# Redesigning a minibinder for a bacterial DinB family protein

The target was a DinB family protein from bacteria: MASYLDELYAHQEWADAEYWRAFEAHATALADKAIRARLLHIHQVQCAYVWIAGTRAAQFEFKKVEDFPTMADLKQYARQGHAQMIAIVKAATEKQLDETLEIPWFKPPLKVSVRHALMQAAMHSHYHRGQNATRLRELGGEPPMTDFILWVRDGKPAAKWE

The starting design was an 85-residue minibinder: SKTFTSAQFKQFFFIFAIIEAEELLLEEAEDSDSSGGSSSSKLEELERLKEDIEDEYDDMDEDASDDEIYSRMDRLEDAIEELRS

Structure prediction before any mutation:
Amino acid sequence: MASYLDELYAHQEWADAEYWRAFEAHATALADKAIRARLLHIHQVQCAYVWIAGTRAAQFEFKKVEDFPTMADLKQYARQGHAQMIAIVKAATEKQLDETLEIPWFKPPLKVSVRHALMQAAMHSHYHRGQNATRLRELGGEPPMTDFILWVRDGKPAAKWE
Amino acid sequence: SKTFTSAQFKQFFFIFAIIEAEELLLEEAEDSDSSGGSSSSKLEELERLKEDIEDEYDDMDEDASDDEIYSRMDRLEDAIEELRS
């Protein structure tokens, strides 16, 4: 992993996989409504930012909890999303990364780069993983340590989903 | 130079609106669990707001004028700001 974004997105996938394994090791957490809702939010926002940075073809379809009859379905959604994100980040040119996005939600509208939007998606995921860590601990589980520097210390391991 | 088509811009706005409404909803649900004092009315308003935005996003009419889109954007911005406070 040579580029800044490549490492950021490799860490994100690894961290999400660590949390999925931790939830799967704790049946109460895997069934928890708050953890389920936040997992969908994490993965869907990742996909939304990748859509913004990628082809922007066709309407982006938001998913609801009801679209995932099992947690295995949600996990597969997450894995597919990470594969798409890593491919887009790896293929991105500097010109594409420097492209300006105007976010109309702010007053005045905020101009950011595609590079910064992709950074935000990873930071957003990290923030919400922290909230799920707190919930996992409340339920008697042990959250994994997914600090970026620990991932670096351990040799930047590939994500282990199983 | 031009970054988005008109259709992409509309989707971009509504994507951010849905994300923001969901952030508020998740935060409100967490506060309710920890304090036990959150109003069910505010949680219901946030759920309704999110559903309304999702319905507008799913029904986004290719024929909607720019004026209609900006009017919807203003309404959504006001609703989210009111519920953020």
């Amino acid at each position: 992993m040579a580029s800044y974004l490549d490492e950021l997105y490799a860490h994100q996938e690894w961290a999400d996989a660590e949390y999925w394994r931790a939830f799967e090791a704790h049946a109460t957490a895997l069934a928890d409504k708050a953890i389920r809702a936040r997992l969908l939010h994490i993965h869907q926002v990742q996909c939304a930012y990748v859509w913004i940075a990628g082809t922007r073809a066709a309407q982006f379809e938001f998913k609801k909890v009801e679209d995932f009859p099992t947690m295995a379905d949600l996990k597969q959604y997450a894995r597919q999303g990470h594969a798409q994100m890593i491919a887009i980040v790896k293929a991105a040119t500097e010109k594409q990364l420097d492209e300006t996005l105007e976010i109309p939600w702010f007053k005045p509208p905020l101009k950011v780069s595609v590079r910064h939007a992709l950074m935000q998606a990873a930071m957003h995921s990290h923030y919400h993983r922290g909230q799920n860590a707190t919930r996992l601990r409340e339920l008697g589980g042990e959250p994994p340590m997914t600090d970026f520097i620990l991932w670096v210390r351990d040799g930047k391991p590939a994500a282990k989903w199983e | 130079s031009k970054t988005f088509t008109s259709a992409q811009f509309k989707q971009f706005f509504f994507i951010f609106a849905i994300i923001e409404a969901e952030e508020l909803l998740l935060e409100e649900a967490e506060d309710s669990d920890s304090s036990g004092g959150s109003s069910s009315s505010k949680l219901e308003e946030l759920e309704r707001l999110k559903e309304d935005i999702e319905d507008e996003y799913d029904d986004m009419d290719e024929d909607a004028s720019d004026d209609e889109i900006y009017s919807r954007m203003d309404r959504l911005e006001d609703a989210i700001e009111e519920l953020r406070s």

All structures and outcomes described here were computed rather than measured, so they are plausible but untested predictions.

1. F16A and E23R, both in the binder's first helix, made a far poorer predicted binder, and the starting design remained the running best. F16 had nestled among target Y49, I52, I103 and W105, whereas alanine reached only W105. E23 had hydrogen-bonded to target H41, H124 and H128, while arginine merely grazed H41. Losing either the hydrophobic filling or the polar anchor could explain the drop.

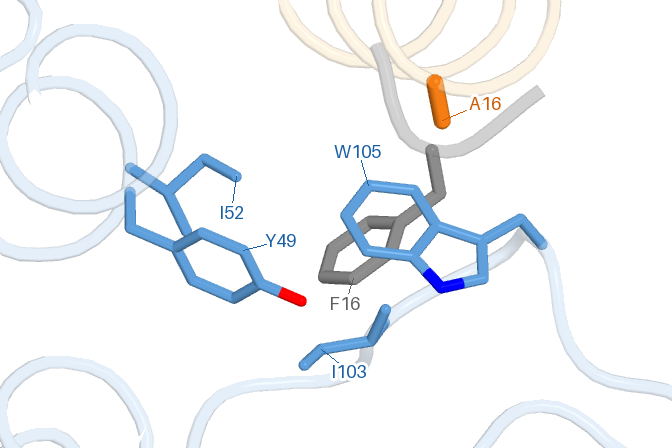
Binder F16A near target Y49, I52, I103 and W105, with the old side chain gray, the new one orange and target residues blue. In every panel, a dashed line is a polar contact in that particular model; the discussion ignores those that don't recur across predictions.

2. F13L, E22Q and E30D, along the same helix, left predicted binding about the same and were not kept. Leucine still rested against target P104 and W105, glutamine still hydrogen-bonded to target H41, and aspartate preserved the salt bridge to target R38. Each replacement apparently retained the chemistry its contact needed.

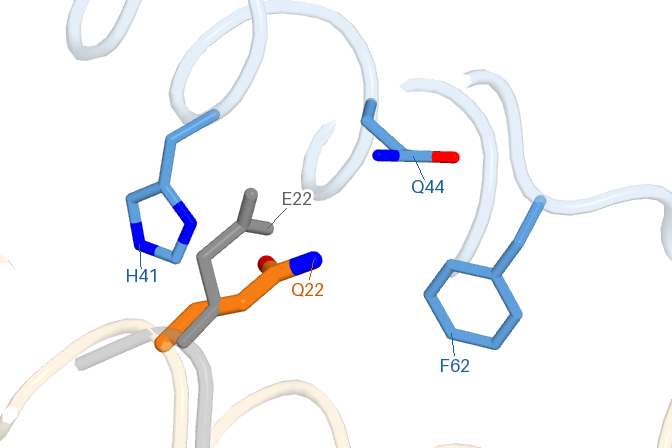
Binder E22Q with target H41, Q44 and F62.

3. With Q11E and E22R in the first helix, predicted binding was reduced, and both were dropped. E11 stayed against target W51 and Q59 and added a hydrogen bond to the target's F60 backbone. R22 abandoned the hydrogen bond to target H41 for contacts with target F62 and the K63 backbone. A long, positive side chain may suit that histidine poorly, though the two changes were not tested separately.

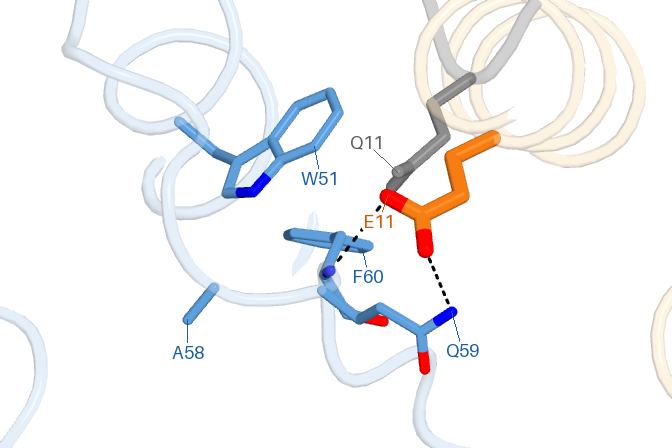
Binder Q11E with target W51, A58, Q59 and F60.

4. I18M and E30D, also in the first helix, gave a better predicted binder, which became the running best. Methionine lay against target F62 as isoleucine had, and D30 kept the salt bridge to target R38. Packing around target F62 rearranged, with binder F14 and E22 moving in as I15 and Y57 let go. Since E30D had appeared in the neutral second trial, the flexible methionine is the likelier contributor, but it was never tried alone.

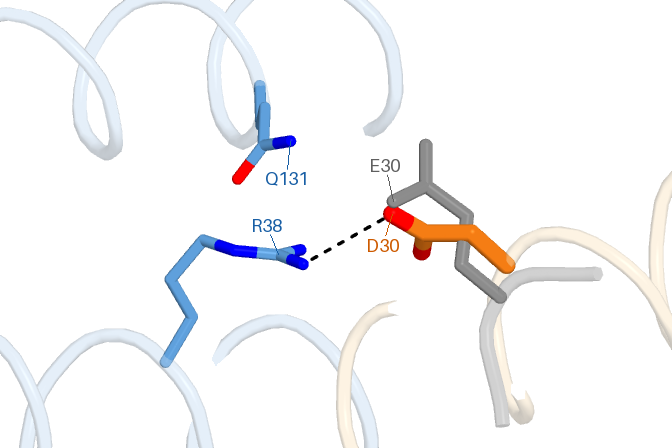
Binder E30D with target R38 and Q131.

5. Q11L, I15P and F16M, clustered in the first helix, greatly reduced predicted binding and were discarded. The original residues had covered a broad, largely hydrophobic target surface including W51, F60, I103 and W105. The variant could not be placed reliably on the target, so its contacts are unknown. Proline lacks the backbone hydrogen-bond donor a helix relies on and may have distorted this one.

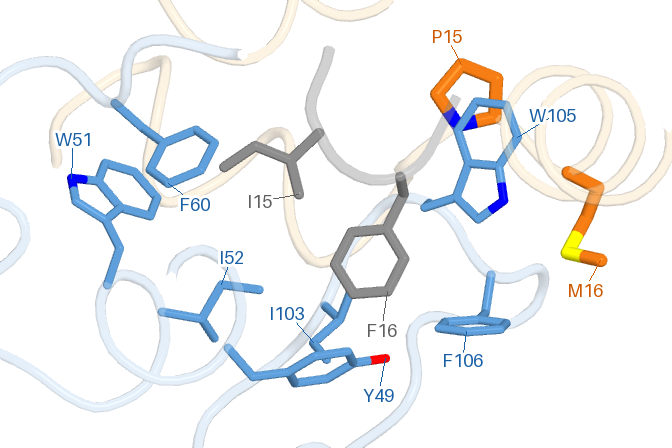
Binder F16M and I15P, with the variant overlaid on the earlier design's pose, near target W51, F60, I103 and W105.

6. I15H in the first helix and D74F in the third produced a much poorer predicted binder, which was set aside. I15 had sat against target W51 and F60, but histidine met target F62 instead. Phenylalanine lost D74's salt bridge to target K107 and found no lasting partner. The whole binder shifted, and its F12 and F16 came away from target I103. Both a polar group at a hydrophobic site and a missing charge pair plausibly hurt.

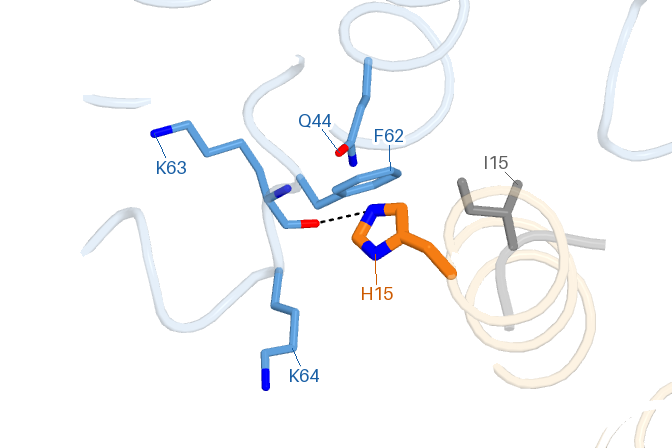
Binder I15H, with the old binder overlaid on the new pose, near target Q44, F62, K63 and K64.

7. After D30S in the first helix and Y57H in the second, predicted binding was sharply reduced, so neither was retained. Uncharged serine could not keep the salt bridge and only brushed target R38. Y57 had hydrogen-bonded to target Q59, while the shorter histidine made no consistent contact. Giving up two separate polar attachments probably cost more than new contacts elsewhere repaid.

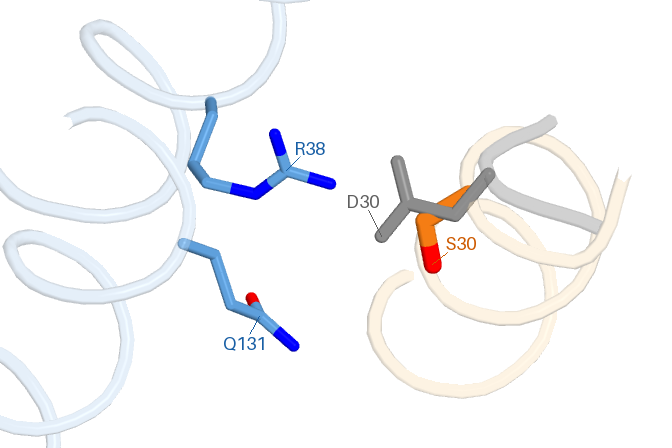
Binder D30S with target R38 and Q131.

8. K2I in the opening loop, Q11V in the first helix and E77Y in the third improved predicted binding, and all three entered the running best. K2 had placed a positive charge near target R56. Isoleucine removed that likely repulsion and settled against target R56, E99 and L101, with a hydrogen bond between its backbone and that of target T100. V11 lost a hydrogen bond but stayed against target W51, Q59 and F60. Y77 kept contact with target W105 and traded a salt bridge to target K107 for contact with target F106. Added hydrophobic packing may be the common thread, although no single change can take the credit.

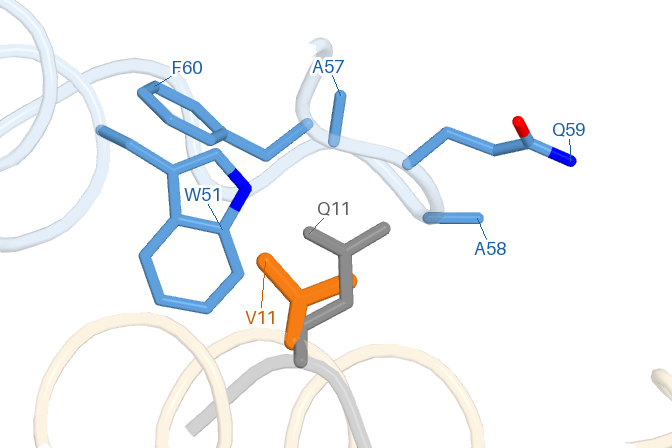
Binder Q11V with target W51, Q59 and F60.

9. S1D at the binder's tip, with Q8F and I19L in the first helix, yielded a poorer predicted binder that was not kept. D1 lost serine's faint contact with target T100. F8 still lay against target W51 and R56 but could not reproduce glutamine's hydrogen bond to the R56 backbone. L19 kept target V45 and added target Q44. The missing hydrogen bond is one possible cause, as is binder F4's departure from target W51 and R56.

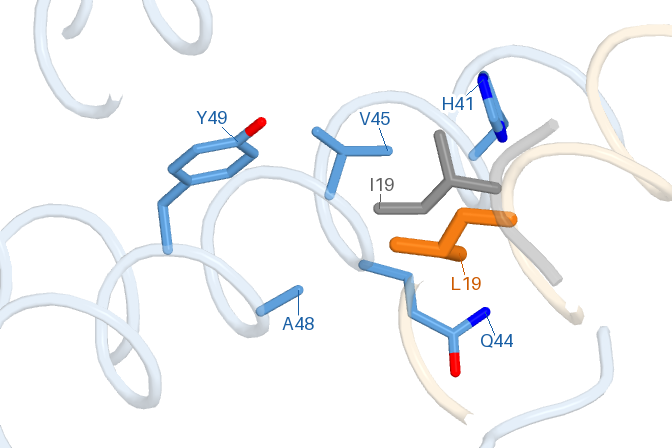
Binder I19L with target H41, Q44, V45, A48 and Y49.

10. F13Y in the first helix and Y57T in the second reduced predicted binding, leaving the running best as it was. Either ring at position 13 touched target W105. Y57, however, had hydrogen-bonded to the target's F60 backbone and leaned on target F62, and threonine did neither, probably because it was too short.

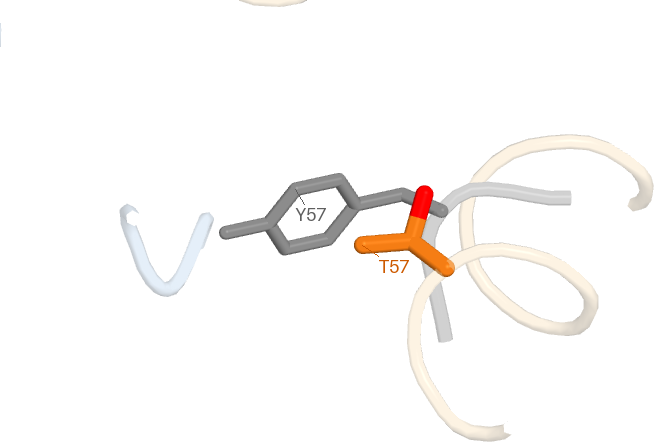
Binder Y57T, with the old binder overlaid on the new pose and no target residue near enough to draw.

11. V11F and I15L in the first helix, plus Y57M in the second, made a poorer predicted binder and were dropped. Position 11 lost target F60, position 15 lost target W51, and M57 had no stable hold on the target. All three replacements were hydrophobic, which suggests that shape, and perhaps tyrosine's hydroxyl, mattered here too.

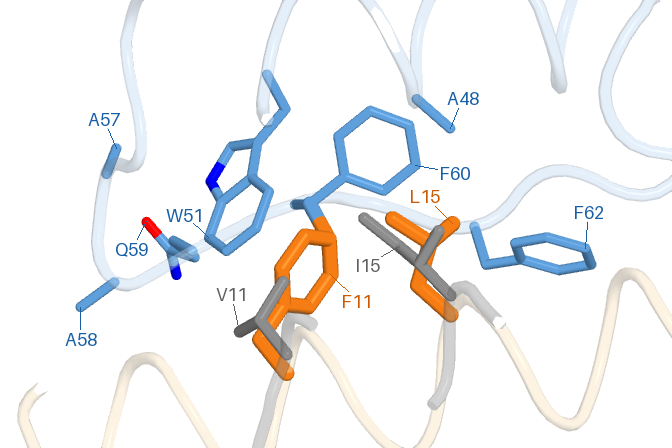
Binder I15L and V11F with target A48, W51, Q59, F60 and F62.

12. With V11I and F12G in the first helix, predicted binding was essentially unchanged, and the running best stood. I11 kept target W51 and Q59 while exchanging target F60 for A58. Glycine gave up nearly all of F12's contact with target W51, I52, I103 and W105. New hydrogen bonds from binder S1 to target E99 and E102 may have compensated, but the contacts do not fully explain why losing the ring cost so little.

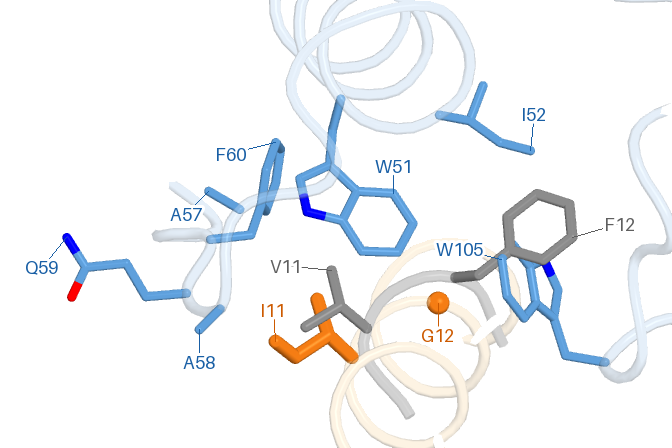
Binder V11I and F12G with target W51, I52, A58, F60 and W105.

13. F13L in the first helix and M73F in the third gave a better predicted binder, and both were carried forward. L13 reached target P104 as well as W105, whereas F73 touched W105 more lightly than methionine had. Nearby, binder F12 gained target P104 and binder A17 gained target W105, though other contacts were lost. The pair may have adjusted the fit around this target loop. F13L had also appeared in the neutral second trial, so any benefit from it may depend on the accompanying changes.

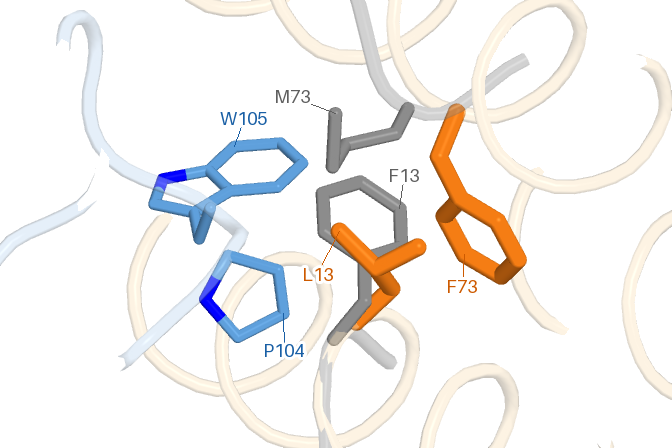
Binder F13L and M73F with target P104 and W105.

14. D33R in the first helix and Y70F in the third made no appreciable difference to predicted binding and were not adopted. D33 had scarcely reached target R135, and arginine lay against it, perhaps offsetting the extra contact with charge repulsion. Position 70 touched target P104 with or without its hydroxyl.

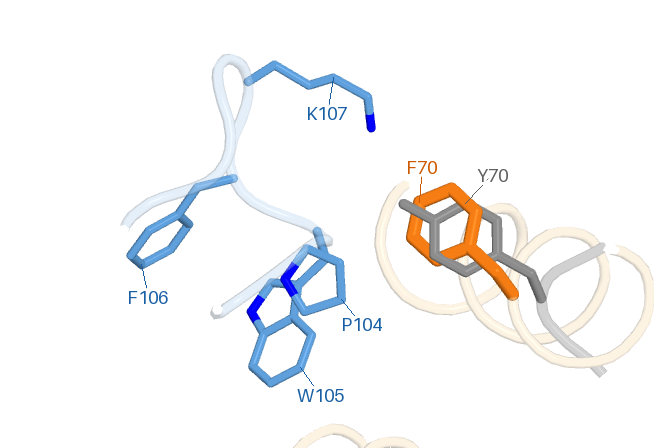
Binder Y70F with target P104, W105, F106 and K107.

15. F12Y and S32A, both in the first helix, resulted in a comparable predicted binder, so the running best stayed. Y12 still lay against target W51, I52 and P104, exchanged target I103 for L101 and E102, and hydrogen-bonded to the E102 backbone. Meanwhile, binder L13 and F16 lost target W105, possibly cancelling any gain. Neither residue at position 32 consistently reached the target.

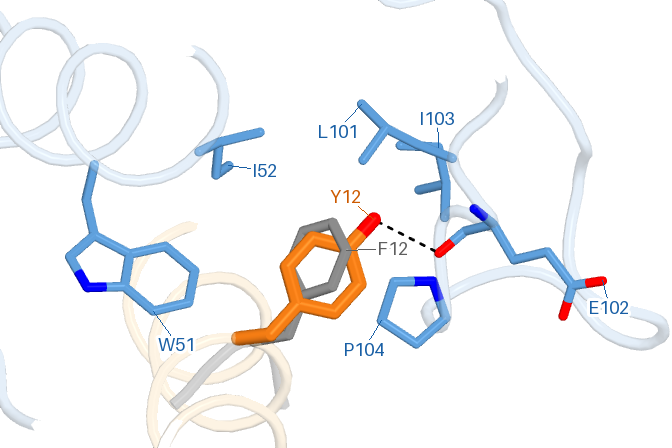
Binder F12Y with target W51, I52, L101, E102, I103 and P104.

The best design overall came from trial 13. It carried K2I, Q11V, F13L, I18M, E30D, M73F and E77Y and was a far better predicted binder than the starting design.

Its sequence was: SITFTSAQFKVFLFIFAMIEAEELLLEEADDSDSSGGSSSSKLEELERLKEDIEDEYDDMDEDASDDEIYSRFDRLYDAIEELRS

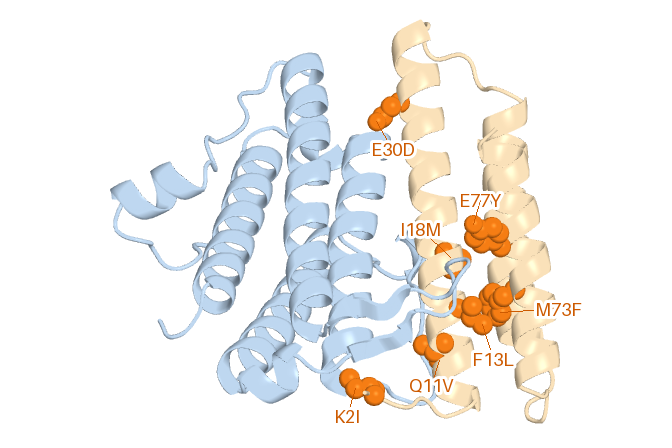
The final complex, with the target pale blue, the binder pale orange and side chains that differ from the start shown as orange spheres.

For this target, the predictions favored a binder whose first helix carries most of the interface, beginning with a hydrophobic face. Binder V11 and I15 fitted against target W51 and F60, M18 against target F62, and L13 and F16 against the target loop around W105. Compact, branched side chains appeared to suit positions 11 and 15, and an aromatic ring position 16, while position 12 was tolerant. Hydrophobic I2 and aromatic Y77 extended the binder's contact surface.

The predictions also favored keeping the binder's polar anchors: Q8 for the target's R56 backbone, glutamate or glutamine at 22 for target H41, E23 for the target's histidine cluster, and acids at 30 and 74 for target R38 and K107. Tyrosine was preferred at binder position 57, where every replacement lost contact. Because changes always came in groups, individual blame is uncertain, but the predictions argue against proline or histidine at 15, a small residue at 16, arginine at 22 or 23, and removing the charge at 30 or 74.